The target is a bacterial toxin: MKYEWDSEKNEWLKEERGISFEKILFHLARGDVWKLTDHPDQENYPGQRIYFVVVEDYIYLVPHVVEKDDIFLKTIIPSRKATQAYKKEQEG

The starting antibody Fv, with VH and VL each numbered sequentially: VH: QVQLVQSGAEVKKPGSSVKVSCKASGGTLNLYNDHWVRQAPGQGLEWMGEISLMLGSIDYNQRFKGRVTITADESTSTAYMELSSLRSEDTAVYYCARENFLSPIEGPTIWGQGTLVTVSS VL: DIVMTQTPLSLSVTPGQPASISCRSSQSLLEQPGRIFLHWYLQKPGQSPQLLIYEVSNRFSGVPDRFSGSGSGTDFTLKISRVEAEDVGVYYCMQVSHTLSTFGQGTKLEIK

This is the structural model for those sequences.
Amino acid sequence: MKYEWDSEKNEWLKEERGISFEKILFHLARGDVWKLTDHPDQENYPGQRIYFVVVEDYIYLVPHVVEKDDIFLKTIIPSRKATQAYKKEQEG
Amino acid sequence: QVQLVQSGAEVKKPGSSVKVSCKASGGTLNLYNDHWVRQAPGQGLEWMGEISLMLGSIDYNQRFKGRVTITADESTSTAYMELSSLRSEDTAVYYCARENFLSPIEGPTIWGQGTLVTVSS
Amino acid sequence: DIVMTQTPLSLSVTPGQPASISCRSSQSLLEQPGRIFLHWYLQKPGQSPQLLIYEVSNRFSGVPDRFSGSGSGTDFTLKISRVEAEDVGVYYCMQVSHTLSTFGQGTKLEIK
């Protein structure tokens, strides 16, 4: 499997959200995935799925599409709500 | 643009229950987290709880624990808030407010029109 | 619970003059990864609340640039550089940086 992304989007993410696809890839390779779900709007985003990636005890949502053996990462969204749910699950 | 439409005003007796609905005009319910907020006459906003179908979680304000039930129907894109054992101090306008789970803005961005619930003998 | 305390609770302003509304939290709202989920809402008479400022200082889409937000830690401020008649209503700060979301008491803005 190969991971791909838009390089211009990646530069925007570094500047605006302090996170990069390279850092996400590092954690994906380690298996640092809390959840993997389908995008809830399959009518408008058919085949799109979401990684819930753990980065330094915080959850980042990573929408992506899979074509053959390639995974195209769309964006990286930090999620307070997902992090709270993740930490609750860790406690107990 | 998503619009939130709530059910109409209700008059209830003490001890009864009320169920307020909140329906979206677009998008899927799973993509959103729904907040419920009430406002007693002449008073401020009071957060009641939040549901996230994406996370499979429901959070309640402890002041309402045991009396508030928040649910959702994915097939109709409708969220519900039910308040039981009604008292006169539960007279308020009840709002649903929506947060897009995949948006960088974490907090309610769109509000329903409000539902007046009057509890009187 | 995180208690949000707004001052003043009521404000009467001559059109064209500035206004400033303070919101203080009972504990720090700074959260991982260095974000503060402090929002400002306006509820105009007879209307539902509407988002003005998110995450301390970011204007929501369509909000005039006379509105600005600032603050850190426990102390936050909403400023209106030049109050207009359409700004009348009740302003609320809201925190969502804890397991329980909470609002301030509200600040009623009136035109004098």

All structures and changes in binding described here are computed predictions, not measurements.

Problem: With glycine in place of VH Asn30 and glutamine in place of VH Phe101, does the mutant bind more tightly than the starting sequence?

Solution: No, it is predicted to bind about as tightly. Asn30 rests against target Pro40, and Phe101 against target Phe52 and Leu61, whereas their replacements only graze the toxin. A new salt bridge from VH Glu99 to target Arg80 may compensate. The start remains the parent sequence, which only an improved mutant replaces.

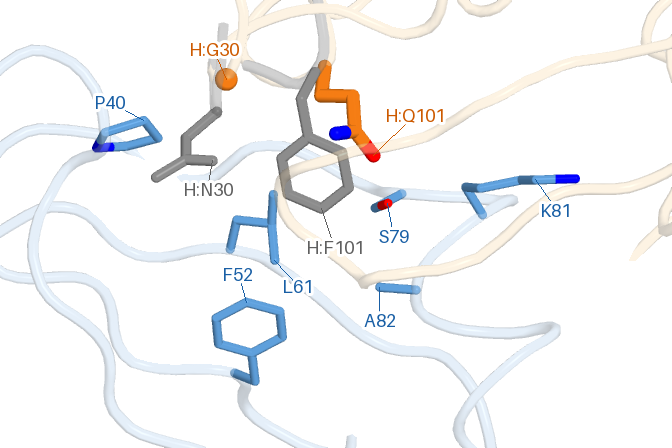
VH Gly30 and Gln101 (new, orange) and Asn30 and Phe101 (old, gray) appear with target Pro40, Phe52, Leu61 and Lys81 (blue). These views use one predicted model apiece and draw its polar contacts as dashes; the discussion ignores those that don't recur across predictions.

Problem: Would methionine in place of VH Thr28 and glutamine in place of VH Leu55 make the binder better?

Solution: Probably not; the prediction looks worse. Met28 keeps threonine's contact with target Asp41. Gln55 still meets target Lys81, Ala82 and Ala85 but leaves Trp34, and VH Leu102 loses target Leu61. A polar amide may suit those helical alanines poorly, though either mutation could be responsible.

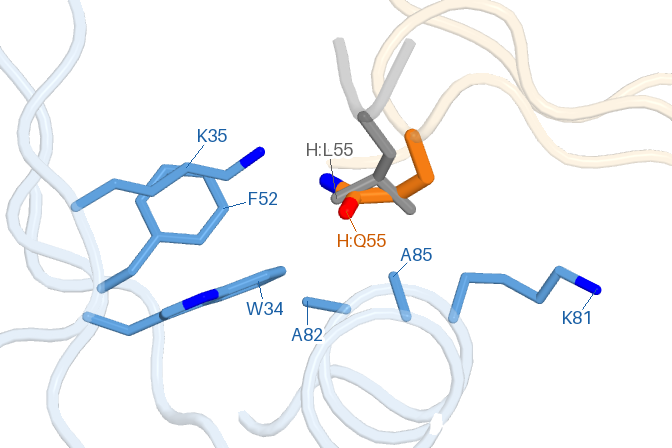
Glutamine replaces VH Leu55, shown with target Trp34, Lys81, Ala82 and Ala85.

Problem: What does leucine in place of VH Phe101 do to binding?

Solution: Nothing notable; predicted binding holds steady. The smaller side chain trades target Phe52 and Leu61 for Lys81, and VH Glu99 again pairs with target Arg80. The aromatic ring seems dispensable.

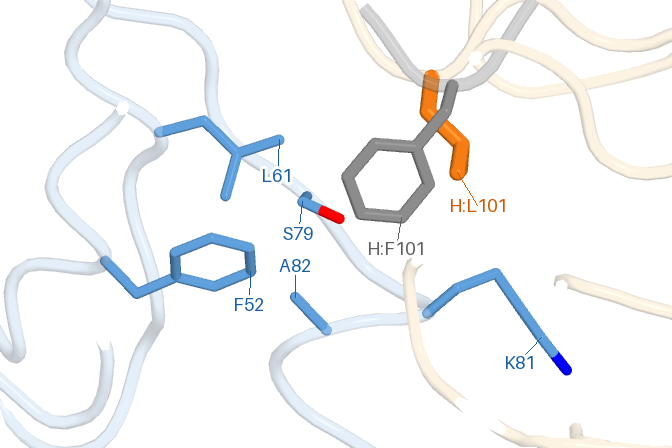
Leucine replaces VH Phe101, shown with target Phe52, Leu61 and Lys81.

Problem: Does tyrosine in place of VH Leu55 reduce affinity for the target?

Solution: No, it raises the predicted affinity. Tyrosine gives up target Trp34 but still covers Lys81, Ala82 and Ala85. VH Phe101 exchanges target Phe52 for Pro40 and Ile50, VH Leu102 gains target Pro63, and VH Met54 leaves target Pro40. The benefit may come from this rearranged packing. Tyr55 joins the parent sequence.

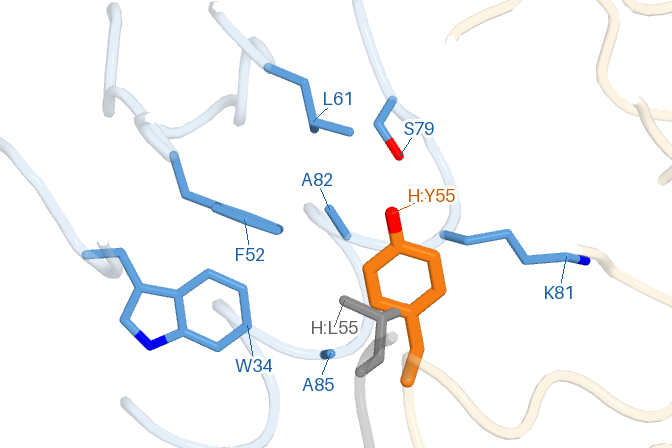
Tyrosine replaces VH Leu55, shown with target Trp34, Phe52, Lys81, Ala82 and Ala85.

Problem: Where does the mutant with glutamate in place of VH Pro104 and proline in place of VL Phe37 belong: stronger binder, weaker binder, or no change?

Solution: Weaker binder, by prediction. Glu104 forms a salt bridge with target Lys9 and contacts Trp12 and Arg17. However, Pro37 loses phenylalanine's contact with target Arg80, and the antibody shifts on the toxin. Removing one proline and adding another may alter the backbone, but their effects cannot be separated.

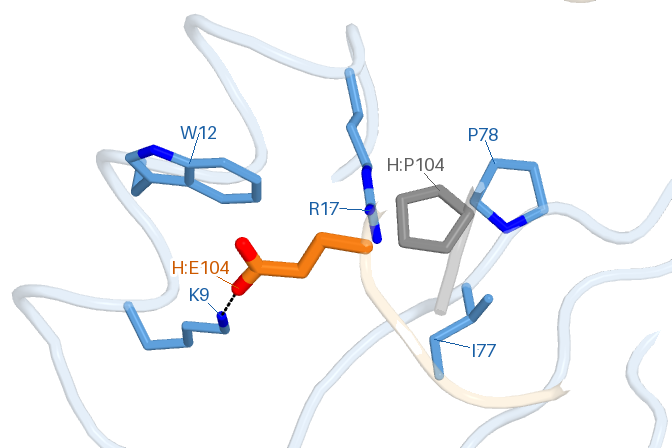
Glutamate replaces VH Pro104, shown with target Lys9, Trp12 and Arg17.

Problem: With isoleucine in place of VH Glu50, does the mutant bind more tightly than the parent sequence?

Solution: No, it is predicted to bind far less tightly. Glutamate forms a salt bridge with target Lys81, which isoleucine hardly reaches. VH Met54, Phe101 and Leu102 also lose hydrophobic contacts. This single mutation suggests that the charge pair both attracts the toxin and helps seat the neighbouring loops.

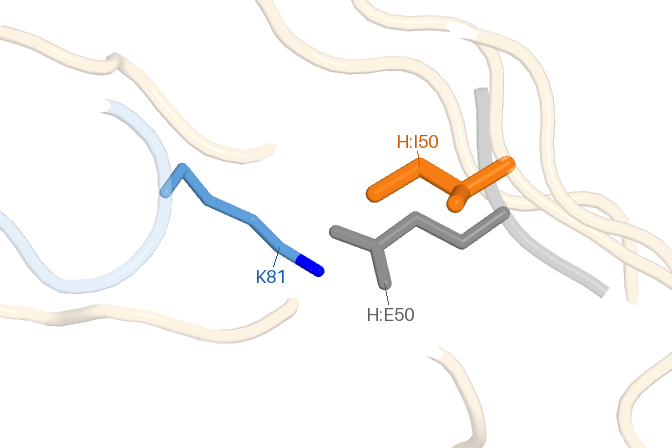
Isoleucine replaces VH Glu50, shown with target Lys81.

Problem: Would isoleucine in place of VL Pro33 and serine in place of VL His98 make the binder better?

Solution: Probably, yes; predicted binding improves. Ile33 lies against target Tyr58 as proline does. Ser98 stays beside target Gln84 without histidine's hydrogen bond, while VH Tyr55 gains target Phe52. These contacts do not clearly explain the gain or show which mutation matters. Both enter the parent sequence.

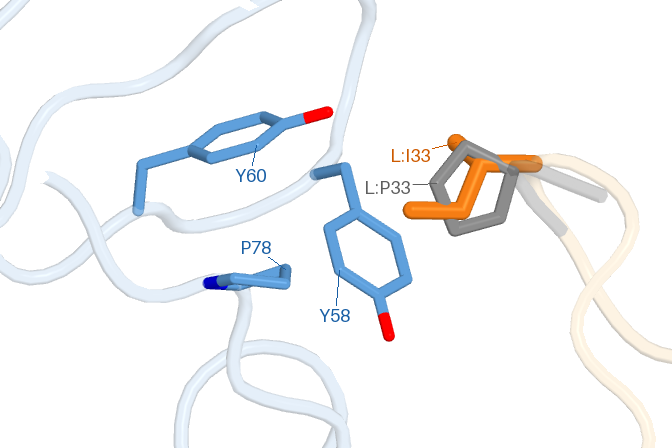
Isoleucine replaces VL Pro33, shown with target Tyr58, Tyr60 and Pro78.

Problem: What does leucine in place of VH Tyr55 now do to binding?

Solution: Nothing notable; modelled binding stays level. Leucine keeps target Lys81 and Ala82 and swaps Phe52 for Trp34. Meanwhile, VH Phe101 picks up target Phe52, and VH Asp59 forms a salt bridge with target Lys81. Tyrosine's earlier advantage apparently depends on its surroundings. The parent sequence keeps it.

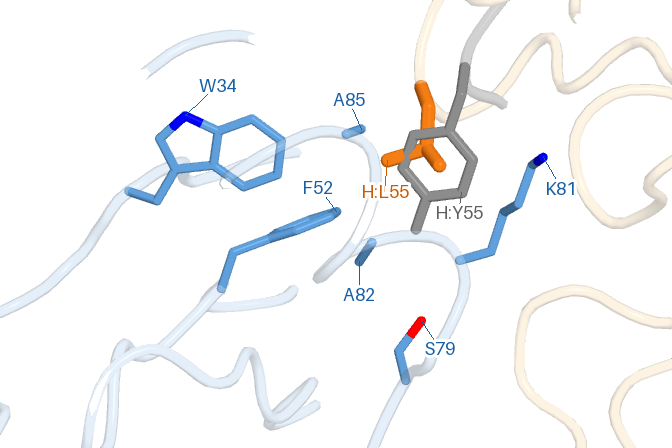
Leucine replaces VH Tyr55, shown with target Trp34, Phe52, Lys81 and Ala82.

Problem: Do aspartate in place of VL Glu31 and phenylalanine in place of VL Ser97 reduce affinity?

Solution: No, they raise the computed affinity. The shorter acid trades a salt bridge with target Arg80 for packing and a hydrogen bond with target Tyr58. Where serine only brushes Arg80, Phe97 lies against it and makes backbone hydrogen bonds to target Arg80 and Gln84, although VL Val96 loses its own bond to that arginine. Either mutation could supply the gain, and both are carried forward.

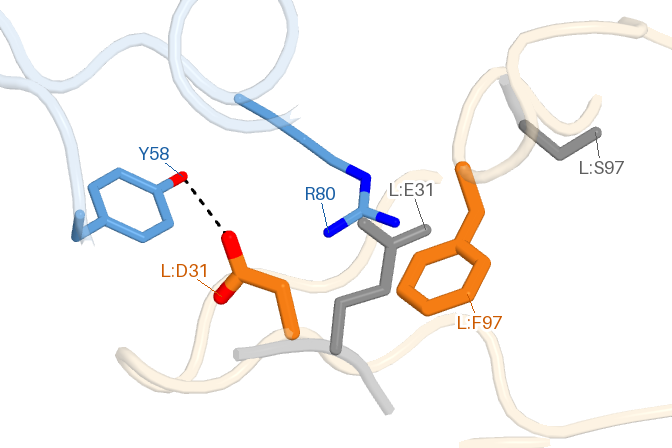
Aspartate replaces VL Glu31 and phenylalanine replaces VL Ser97, shown with target Tyr58 and Arg80.

Problem: Which bin fits leucine in place of both VH Tyr55 and VH Phe101: stronger binder, weaker binder, or no change?

Solution: No change is predicted. Leu55 holds target Lys81, Ala82 and Ala85 but loses Phe52. Leu101 gives up target His39, Pro40 and Ile50. Neighbours may make up the difference, as VH Leu102 reaches target His39 and VH Glu50 and Glu99 settle against target Lys81.

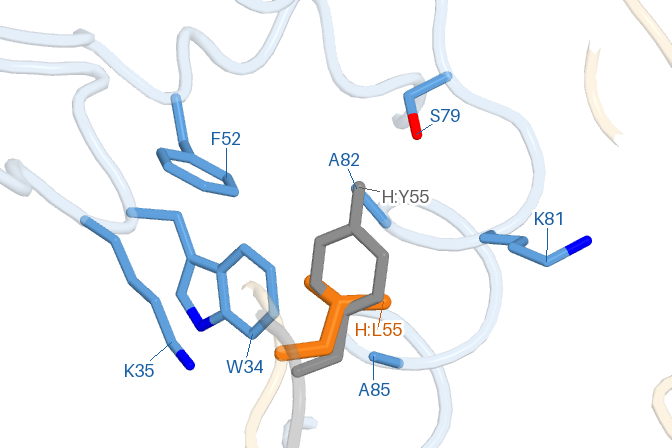
Leucine replaces VH Tyr55, shown with target Phe52, Lys81, Ala82 and Ala85.

Problem: With tryptophan in place of VL Asp31, does the mutant bind more tightly than the parent sequence?

Solution: No, far less tightly in the prediction. Tryptophan spreads over target Tyr58, Arg80, Thr83 and Gln84 but lacks aspartate's hydrogen bond to Tyr58. VL Gln32 also loses its bond to the backbone of target Glu56, and VL Phe97 its packing against target Arg80. The bulky ring probably displaces useful interactions even as it touches more of the toxin.

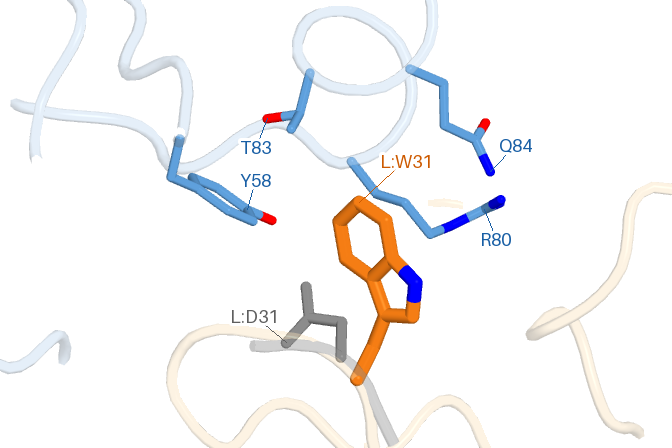
Tryptophan replaces VL Asp31, shown with target Tyr58, Arg80, Thr83 and Gln84.

Problem: Would leucine in place of VH Met54 and serine in place of VL Phe97 make the binder better?

Solution: Probably not; modelled binding looks worse. Leu54 preserves the contact with target Phe52, but Ser97 only skims target Arg80 and Gln84, without the backbone hydrogen bonds. VH Tyr55 also leaves target Ala85. Losing Phe97 seems the likelier cause, though it is not tested alone.

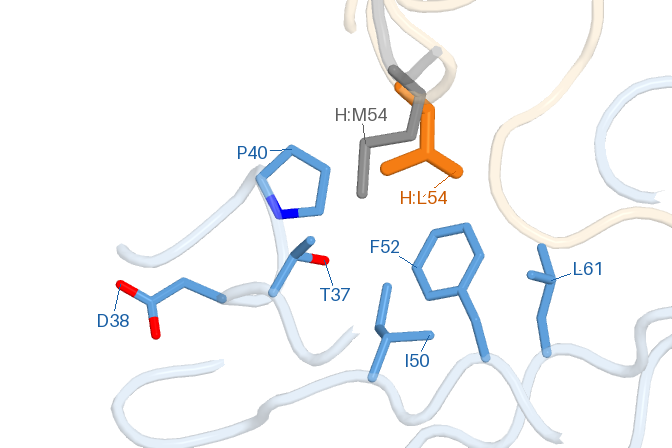
Leucine replaces VH Met54, shown with target Pro40, Ile50 and Phe52.

Problem: What do aspartate in place of VH Glu106 and glutamate in place of VL Asp31 do to binding?

Solution: They greatly weaken predicted binding. Glu106 lies along target Ser79 and Arg80 and hydrogen-bonds to the backbone of Arg80 and Lys81, at the start of a helix, where an acid can accept bonds from exposed amide groups. Aspartate, one carbon shorter, scarcely makes contact. Since Glu31 keeps the bond to target Tyr58, lost reach at VH 106 is the more plausible cause.

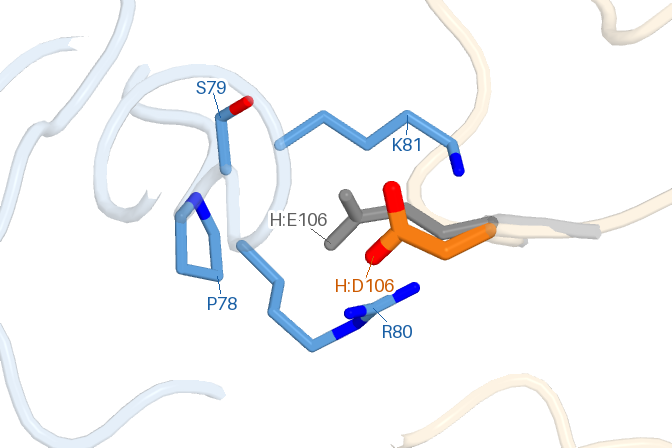
Aspartate replaces VH Glu106, shown with target Ser79, Arg80 and Lys81.

Problem: Do asparagine in place of VL Phe37 and serine in place of VL Thr99 reduce affinity?

Solution: Yes, they reduce the expected affinity. Asn37 hydrogen-bonds to target Arg80 instead of packing against it, and VL Asp31 and Arg35 lose their bonds to target Tyr58. Position 99 makes only glancing contact either way. This suggests, without proving it, that the ring supports Arg80 and helps organize the surrounding VL loop.

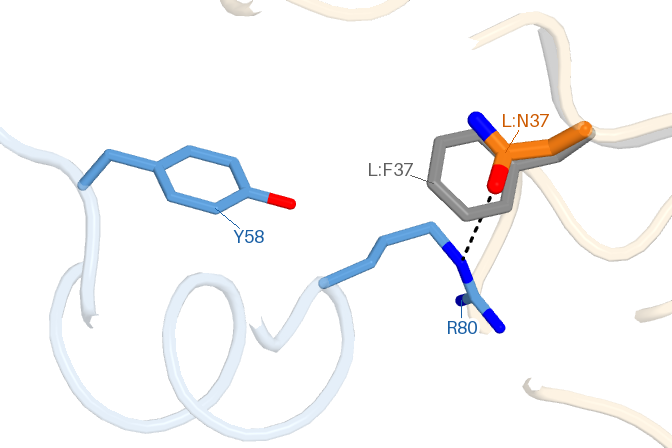
Asparagine replaces VL Phe37, shown with target Tyr58 and Arg80.

Problem: Does valine in place of VH Leu102 count as a stronger binder, a weaker binder, or no change?

Solution: No change, as computed. Valine keeps target Ile50 and Ile77 and exchanges Leu61 and Pro63 for His39 and Pro40, while VH Phe101 leaves target His39. This largely hydrophobic patch seems to accept either branched side chain. Leucine stays.

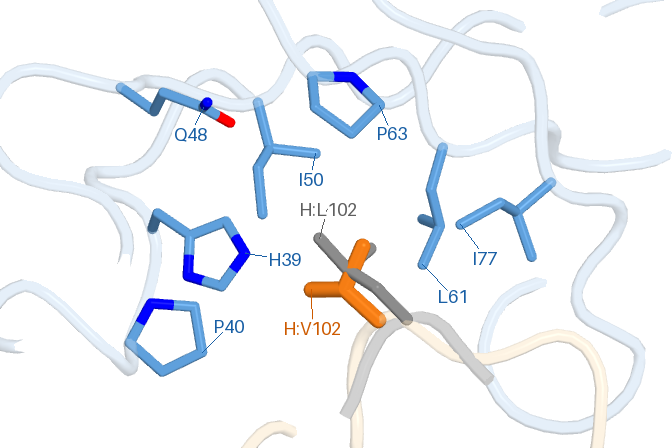
Valine replaces VH Leu102, shown with target His39, Pro40, Ile50, Leu61, Pro63 and Ile77.

The best design carries VH Tyr55 with VL Asp31, Ile33, Phe97 and Ser98, and is predicted to bind far better than the start: VH: QVQLVQSGAEVKKPGSSVKVSCKASGGTLNLYNDHWVRQAPGQGLEWMGEISLMYGSIDYNQRFKGRVTITADESTSTAYMELSSLRSEDTAVYYCARENFLSPIEGPTIWGQGTLVTVSS VL: DIVMTQTPLSLSVTPGQPASISCRSSQSLLDQIGRIFLHWYLQKPGQSPQLLIYEVSNRFSGVPDRFSGSGSGTDFTLKISRVEAEDVGVYYCMQVFSTLSTFGQGTKLEIK

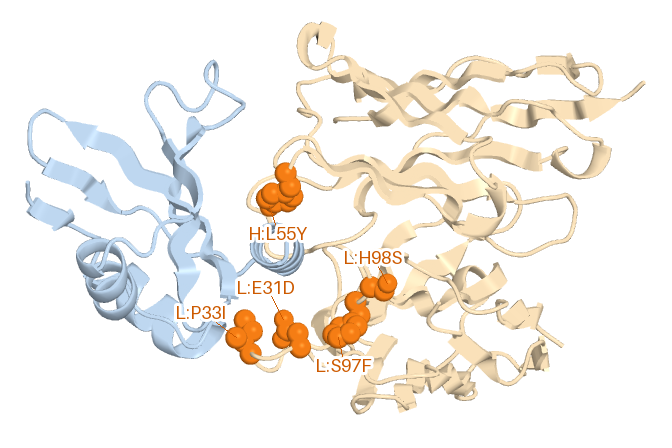
The final complex shows the target in pale blue and the binder in pale orange, with side chains that differ from the start as orange spheres.

The predictions favor a binder that surrounds the target helix beginning at Arg80. The clearest requirement there is an acid at VH 50 to pair with target Lys81. Paired mutations also point to glutamate at VH 106, long enough to reach the helix backbone, and to phenylalanines at VL 37 and 97 against target Arg80. Beside target Tyr58, the predictions favor a compact hydrogen-bonding residue such as VL Asp31, and they favor VL Ile33 and Ser98 as a pair.

Hydrophobic packing appears more forgiving. VH 55 takes tyrosine or, in the later sequences, leucine; VH 102 takes leucine or valine; and VH 101 needs no ring. The predictions argue most directly against removing the charge at VH 50 or crowding VL 31 with tryptophan. Less directly, they argue against shortening VH Glu106, putting glutamine at VH 55, or removing either VL ring from target Arg80.